The surface covered by this nanobody lies on isoform 2 of isochorismatase domain-containing protein 2. It is made mostly of loops, with some strand and a little helix, and it mixes nonpolar side chains with charged ones. Every structure and every effect on binding described here comes from computation, not experiment.

Target sequence: MAAARPSLGRVLPGSSVLFLCDMQEKFRHNIAYFPQIVSVAARMLKVARLLEVPVMLTEQYPQGLGPTVPELGTEGLRPLAKTCFSMVPALQQELDSRPQLRSVLLCGIEAQACILDPRSYPGLALTSLYPQNTTLDLLDRGLQVHVVVDACSSRSQVDRLVALARMRQSGAFLSTSEGLILQLVGDAVHPQFKEIQKLIKEPAPDSGLLGLFQGQNSLLH

Starting nanobody: QVQLVESGGGLVQAGGSLRLSCAASGATSSIKYFTWFRQAPGKEREFVAAVDNKDGYTTYLPSVKGRFTISRDNAKNTVYLQMSSLKPEDTAVYYCGGSDSIFFWYKKDIKYWGQGTQVTVSS

Folding the sequences together gives this model.
Amino acid sequence: MAAARPSLGRVLPGSSVLFLCDMQEKFRHNIAYFPQIVSVAARMLKVARLLEVPVMLTEQYPQGLGPTVPELGTEGLRPLAKTCFSMVPALQQELDSRPQLRSVLLCGIEAQACILDPRSYPGLALTSLYPQNTTLDLLDRGLQVHVVVDACSSRSQVDRLVALARMRQSGAFLSTSEGLILQLVGDAVHPQFKEIQKLIKEPAPDSGLLGLFQGQNSLLH
Amino acid sequence: QVQLVESGGGLVQAGGSLRLSCAASGATSSIKYFTWFRQAPGKEREFVAAVDNKDGYTTYLPSVKGRFTISRDNAKNTVYLQMSSLKPEDTAVYYCGGSDSIFFWYKKDIKYWGQGTQVTVSS
């Protein structure tokens, strides 16, 4: 019965992994709402630490694009360096070793990472040729993908809208950080609920989403 | 299999130093990260430090960075945690761990655990 149904988008800490993708120094000034998405991703990371959700940190070509920004708060984690051409074998190996894994919570600059490889695409437009490769690869593995919309961005709001729409059309869920946090904690009796409540007490910063989702009533129908 | 045996714990005054050792034996080539975790009374076991078994990459819990140093002696097959500027908050049972996962900070991905060694930091 359950195997014949599409995923309902339920998220549990014991079967989830948080991806923090490519929030690097060289992106500070050419990604729309970069400070805001980093702030939301940092909140997601703090929740993941409290709920013991595994965290994957990635860096695109760090020799050229620099390290992950320090305000993300990734001390203790080791970044997995990647290029635009393939998923790193270590990531594939980890995913294969986790049969209980069902969902990925995706934060960062997924849509733009590949076009910034200067060895492969010198002078090419900054629009990614492979903006959803990680999402598509994860969906092909039968994983549920939640794009954390207030923690994901692109060079422009137009590129951001197109990337989000394409990921949704490919089967990813578009989710807010607070919505996912509340699903992960489950209820108010969770031992970590008070600490989670402190983290979400302040509203998420305005990351420019309202303008992106004008006409979202058509998405709800 | 892999066996991990910690030593070097004890009582030390605040501001003092201590060096923990973790002797590793068995099929240690299967270990990707050697780690240290700690568990204070009434708290969950938490990540402290890790070192990559192949390339020597190190990383630390933010509250211990700059005070603790993890290192490895391949010839002795031993992992060390040099602790300095110790604070009463560092009081805990310290566990050596071995992980074959890139999620080495997550205690459920630690495949091998030592027995633990007590560190007590007095005021």
């Amino acid at each position: 019965m359950a195997a014949a149904r599409p995923s309902l988008g339920r998220v549990l800490p014991g079967s989830s992994v948080l991806f923090l993708c490519d929030m690097q120094e060289k992106f500070r000034h050419n990604i729309a709402y970069f400070p805001q998405i980093v702030s939301v991703a940092a909140r997601m990371l703090k929740v993941a630490r409290l709920l013991e959700v595994p965290v994957m940190l990635t860096e695109q070509y760090p020799q050229g694009l620099g390290p992950t920004v320090p305000e993300l708060g990734t001390e203790g984690l080791r970044p997995l360096a990647k290029t635009c051409f393939s998923m790193v074998p270590a990531l594939q190996q980890e995913l294969d070793s986790r049969p209980q894994l069902r969902s990925v919570l995706l934060c960062g600059i997924e849509a733009q990472a590949c076009i910034l490889d200067p060895r492969s695409y010198p002078g090419l437009a900054l629009t990614s040729l492979y903006p959803q490769n990680t999402t598509l690869d994860l969906l092909d593995r039968g994983l549920q993908v939640h794009v954390v919309v207030d923690a994901c961005s692109s060079r422009s709001q137009v590129d951001r809208l197109v990337a989000l729409a394409r990921m949704r059309q490919s089967g990813a869920f578009l989710s807010t950080s607070e919505g996912l946090i509340l699903q992960l904690v489950g209820d108010a009796v969770h031992p970590q609920f008070k600490e989670i409540q402190k983290l979400i007490k302040e509203p998420a910063p305005d990351s420019g989403l309202l303008g992106l989702f004008q006409g979202q009533n058509s998405l709800l129908h | 299999q892999v066996q991990l045996v910690e030593s070097g714990g004890g009582l030390v005054q605040a501001g003092g130093s201590l060096r923990l050792s973790c002797a590793a034996s068995g099929a240690t080539s299967s270990i990707k990260y050697f780690t240290w975790f700690r568990q204070a009374p009434g708290k969950e076991r938490e990540f402290v430090a890790a070192v990559d078994n192949k390339d020597g990459y190190t990383t630390y819990l933010p509250s211990v960075k700059g005070r603790f140093t993890i290192s490895r002696d391949n010839a002795k097959n031993t992992v060390y945690l040099q602790m300095s500027s110790l604070k009463p908050e560092d009081t805990a049972v310290y566990y050596c761990g071995g992980s074959d996962s890139i999620f080495f900070w997550y205690k459920k991905d630690i495949k091998y655990w030592g027995q633990g060694t007590q560190v007590t930091v007095s005021s």

Residues are numbered sequentially along each chain, not by an antibody convention. Each variant is built on, and compared with, the best design so far, called the reference.

The first variant carries Tyr33→Phe in CDR1, where the tyrosine hydrogen-bonds to the target's Arg78 and rests against it. It is predicted to underperform the reference by a wide margin, and no reliable complex emerges. Phenylalanine keeps the ring and lacks only the hydroxyl, so the hydrogen bond probably matters.

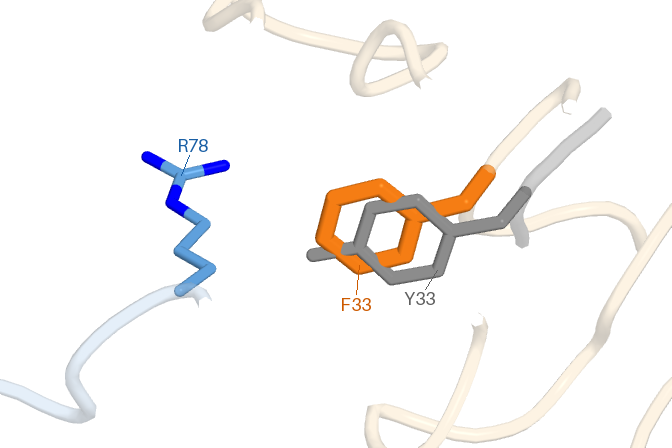
Tyr33→Phe beside target Arg78, with the old side chain in gray, the new one in orange and target residues in blue. In every panel, a dashed line is a polar contact in that particular model; the text goes by what most predictions agree on, which may be fewer bonds.

Asp52→Leu in CDR2 is paired with Asp109→Glu in CDR3. These aspartates form salt bridges with the target's Arg78 and Arg98, respectively. Binding is expected to fall sharply, and the binder cannot be placed with confidence. Leucine removes a charge while glutamate only extends one, which makes position 52 the likelier cause, though the pair cannot be separated.

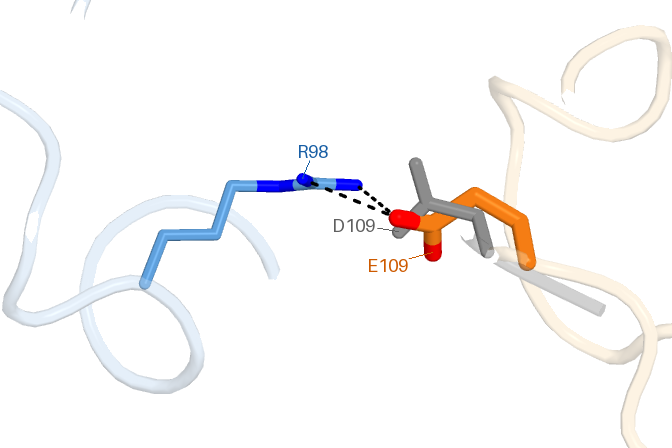
Asp109→Glu beside target Arg98.

Tyr57→Glu and Tyr106→Asn replace a CDR2 ring lying against the target's Arg78 and a CDR3 ring that contacts its Glu52 and Pro54 and hydrogen-bonds to the Glu52 backbone. This binder is predicted to hold the target far more loosely, with no dependable arrangement. Both new side chains are smaller and more polar, so lost packing at either site could be responsible.

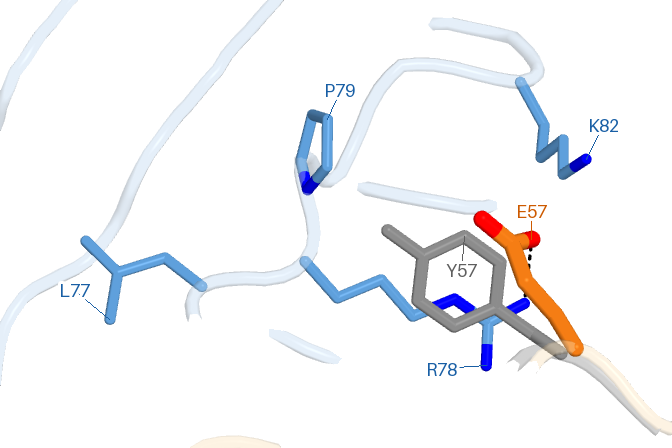
Tyr57→Glu with target Leu77, Arg78, Pro79 and Lys82.

Tyr57→Trp changes only the ring that lies against the target's Arg78. Predicted binding is better than that of the reference, and the variant takes its place. Tryptophan keeps that contact and also reaches the target's Leu77, so its broader face plausibly covers this loop more fully. Other contacts shift too: the binder's Lys32 gains a salt bridge to target Glu94, its Ser101 loses a hydrogen bond to that residue, and its Glu44 no longer sits near the like-charged target Glu52.

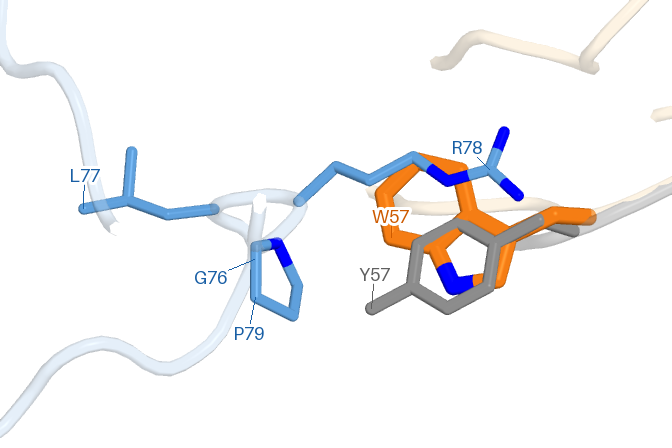
Tyr57→Trp with target Gly76, Leu77, Arg78 and Pro79.

Asp55→Tyr in CDR2 comes with Phe103→Leu in CDR3. The aspartate pairs with the target's Arg78, and the phenylalanine nestles among its Val17, Pro54, Met56, Glu94 and Arg98. The calculation gives much weaker binding and no trustworthy complex. Losing the charge, shrinking the nonpolar side chain, or both could account for this.

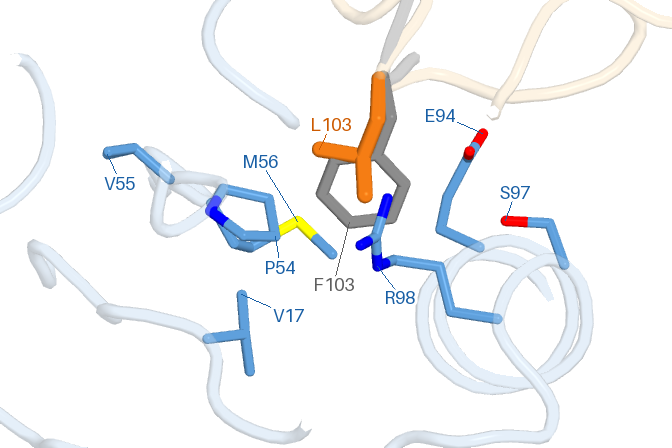
Phe103→Leu, laid onto the earlier design's pose, with target Val17, Pro54, Val55, Met56, Glu94, Ser97 and Arg98.

Asp52→Pro and Thr59→Ser both lie in CDR2. The aspartate forms a salt bridge with the target's Arg78, while the threonine touches its Gly76 and hydrogen-bonds to that backbone. The variant is predicted to trail the reference badly, and its position on the target is uncertain. Serine retains a hydroxyl, whereas proline removes a charge and constrains the chain. Proline is thus the stronger suspect, although the lost methyl group may also count.

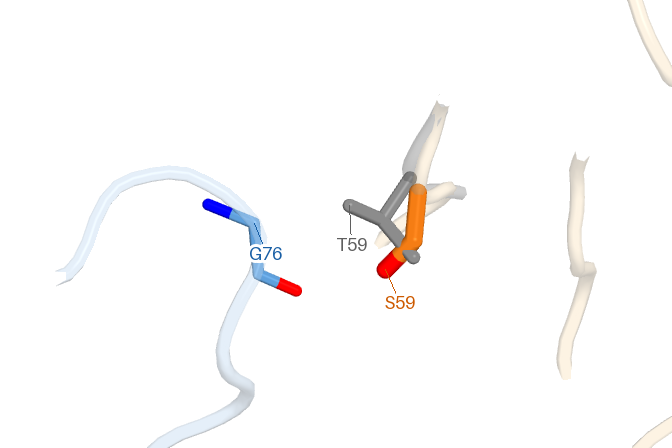
Thr59→Ser, laid onto the earlier design's pose, beside target Gly76.

Lys32→Asn in CDR1 is combined with Asp100→Tyr in CDR3. The lysine pairs with the target's Glu94, and the aspartate only grazes its Gln93. The model expects a steep drop in binding and finds no convincing placement. The lost salt bridge may contribute, or a bulky ring at position 100 may disturb the shape of CDR3.

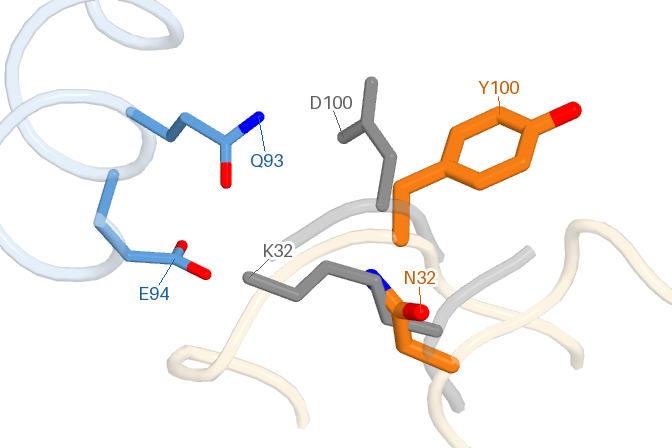
Lys32→Asn and Asp100→Tyr with target Gln93 and Glu94.

Lys32→Asn next appears with Phe103→Val, replacing the partner of target Glu94 and the ring seated by target Val17, Pro54 and Met56. The modelled grip is far looser, again without a reliable complex. Valine is probably too short to fill the ring's place, but neither substitution is tested alone.

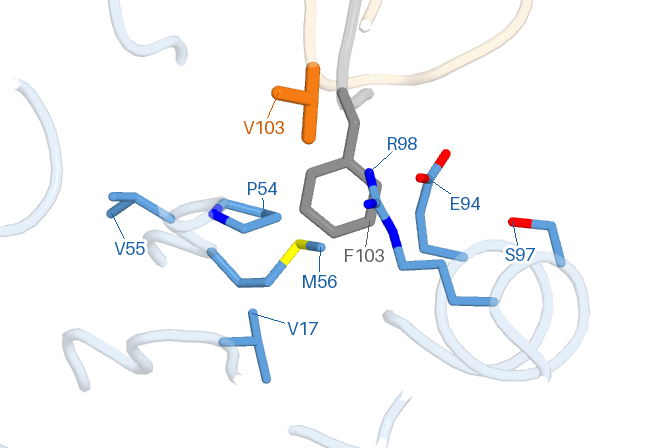
Phe103→Val with target Val17, Pro54, Val55, Met56, Glu94, Ser97 and Arg98.

Asp109→Tyr alters the CDR3 residue that forms a salt bridge with the target's Arg98. Predicted binding is worse than that of the reference. The tyrosine lies against Arg98 and target Pro54, while the binder's Lys32 loses its salt bridge and its Phe103 leaves target Val17. In this setting, the new packing apparently fails to repay what is lost.

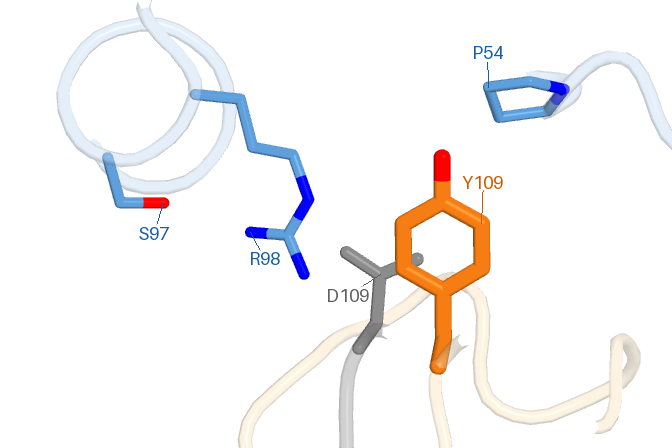
Asp109→Tyr with target Pro54, Ser97 and Arg98.

Thr59→Val changes the residue that hydrogen-bonds to the backbone of target Gly76. Computed binding is much weaker, and no arrangement is credible. Valine has nearly the shape of threonine, with a methyl in place of the hydroxyl, which points to the hydrogen bond as the important feature.

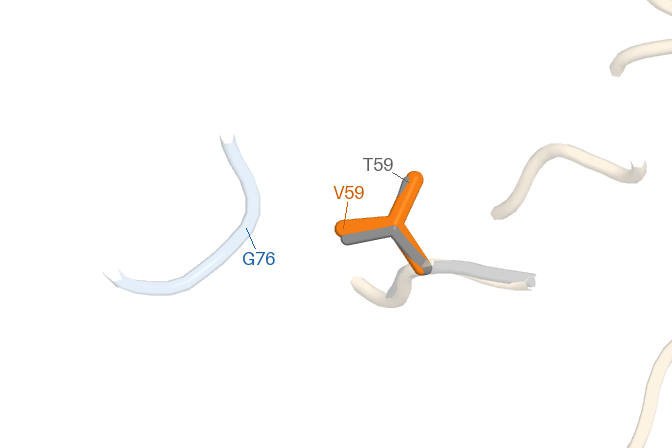
Thr59→Val, laid onto the earlier design's pose, beside target Gly76.

Tyr106→Leu replaces a ring that, in the current reference, rests on the target's Pro54 without its original backbone hydrogen bond. The variant is predicted to outperform the reference greatly and succeeds it. Leucine contacts both Glu52 and Pro54 of the target. The binder's Ser101 regains its hydrogen bond to target Glu94, and Lys32 gives up its salt bridge there. A compact nonpolar side chain may let CDR3 settle better, though the contacts alone hardly explain so large an effect.

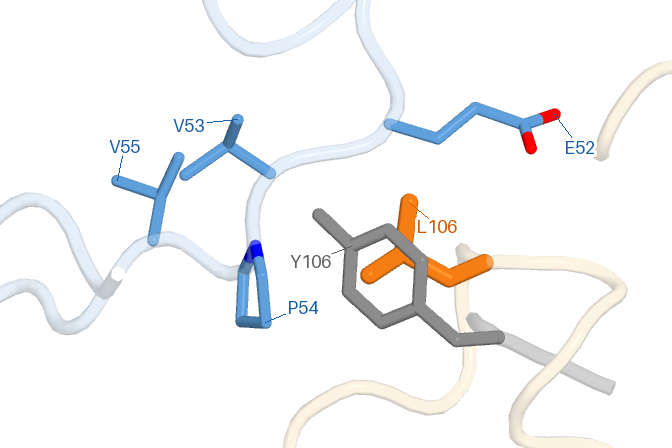
Tyr106→Leu with target Glu52, Val53, Pro54 and Val55.

Trp105→Tyr and Asp109→Tyr are made together in CDR3. The tryptophan covers the target's Pro54, Val55 and Leu77, and the aspartate pairs with its Arg98. Binding is expected to rise, and both substitutions enter the reference. Tyr105 hydrogen-bonds to the Val55 backbone and still touches Leu77, while Tyr109 lies against Pro54 and Arg98. The binder's Asp100 now supplies a salt bridge to Arg98, and its Ser101 a hydrogen bond, although its Lys107 and Lys108 lose their links to target Glu52. This new pairing of Arg98 may explain why Tyr109, unfavorable earlier, is accommodated here, but neither substitution can claim the gain alone.

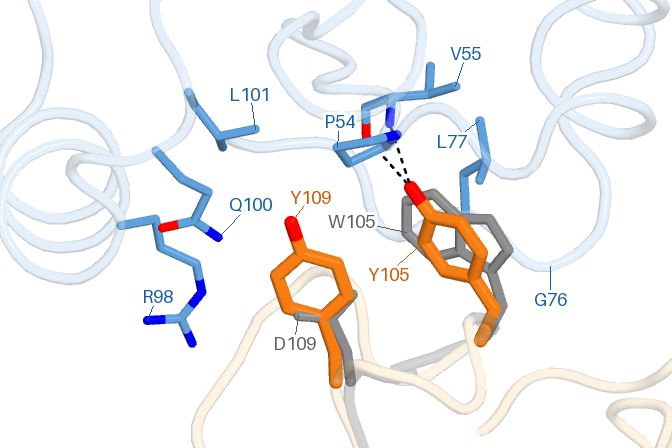
Trp105→Tyr and Asp109→Tyr with target Pro54, Val55, Gly76, Leu77, Arg98, Gln100 and Leu101.

Trp57→Leu is joined by Ile102→Arg in CDR3. The tryptophan spans the target's Leu77 and Arg78, and the isoleucine touches its Met56, Arg78, Leu80 and Glu94. The binder is predicted to attach more loosely. Arg102 hydrogen-bonds to the backbone of target Arg78 and Pro79, but Leu57 no longer reaches Leu77, and the binder's Tyr33 loses its hold on Arg78. Disruption around that arginine is a plausible cause, and either substitution could bring it about.

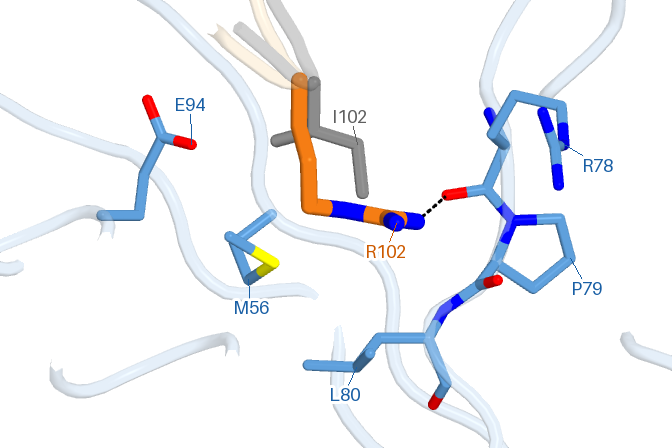
Ile102→Arg with target Met56, Arg78, Pro79, Leu80 and Glu94.

Trp57→Tyr and Tyr105→Trp restore the starting residues at both positions. In the reference, both touch target Leu77, with Trp57 also on Arg78 and Tyr105 hydrogen-bonded to the Val55 backbone. Predicted binding is on par with the reference, which is retained. Tyr57 contacts only Arg78, and Trp105 exchanges the hydrogen bond for packing on Pro54 and Val55. The effects may be small or may cancel, so tyrosine has no demonstrated advantage at position 105.

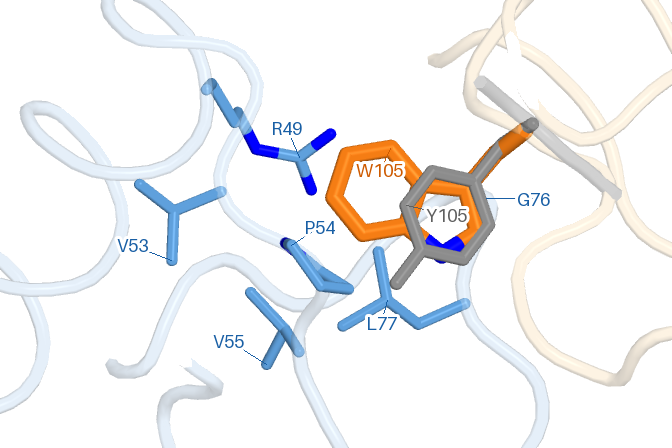
Tyr105→Trp with target Arg49, Val53, Pro54, Val55, Gly76 and Leu77.

Leu106→Phe changes the side chain resting on the target's Glu52 and Pro54. The calculation yields weaker binding. Phenylalanine keeps those contacts and extends to target Arg49 and Val53, so wider contact is not necessarily better contact. Since tyrosine also fares worse than leucine, the site seems to prefer a smaller, aliphatic shape to a ring.

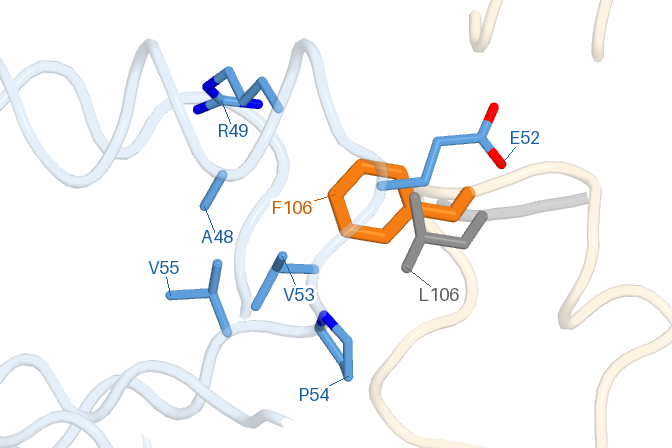
Leu106→Phe with target Ala48, Arg49, Glu52, Val53, Pro54 and Val55.

The best design overall carries Tyr57→Trp, Trp105→Tyr, Tyr106→Leu and Asp109→Tyr. It is predicted to bind far better than the starting nanobody, and its interface is modelled with confidence.

Final nanobody: QVQLVESGGGLVQAGGSLRLSCAASGATSSIKYFTWFRQAPGKEREFVAAVDNKDGWTTYLPSVKGRFTISRDNAKNTVYLQMSSLKPEDTAVYYCGGSDSIFFYLKKYIKYWGQGTQVTVSS

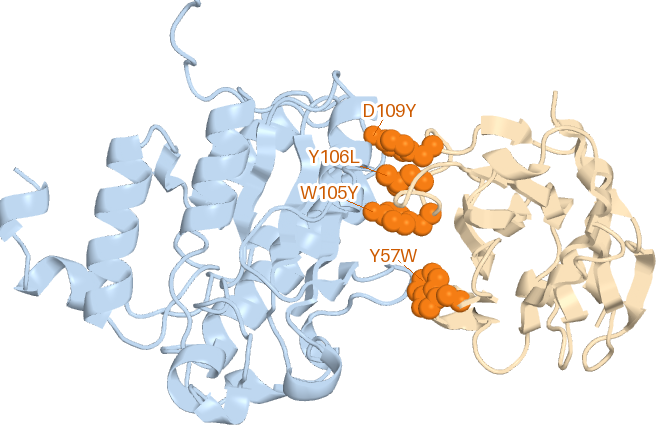
The final complex, with the target in pale blue, the binder in pale orange and the side chains that differ from the start as orange spheres.

The predictions favor a binder that surrounds the target's Arg78 with carboxylates and rings: Asp52 and Asp55 for charge, Tyr33 for a hydrogen bond, and Trp57 and Phe104 for packing. The binder's Thr59 secures the same loop through the Gly76 backbone. The hydroxyls at positions 33 and 59 have the clearest support, since removing either alone is very costly in the model. The evidence for the aspartates comes only from paired substitutions.

Over the target's Pro54, Val55 and Met56, the predictions favor nonpolar CDR3 side chains of the proper size: leucine at 106, either tyrosine or tryptophan at 105, and, on less direct evidence, the original Ile102 and Phe103. The target's Arg98 appears to want an acidic partner, supplied by the binder's Asp109 or, in the designs where Tyr109 does well, by Asp100. The changes to avoid are stripping polar partners from Arg78 and Gly76, shrinking Phe103, placing a ring at 106, and leaving Arg98 without a countercharge.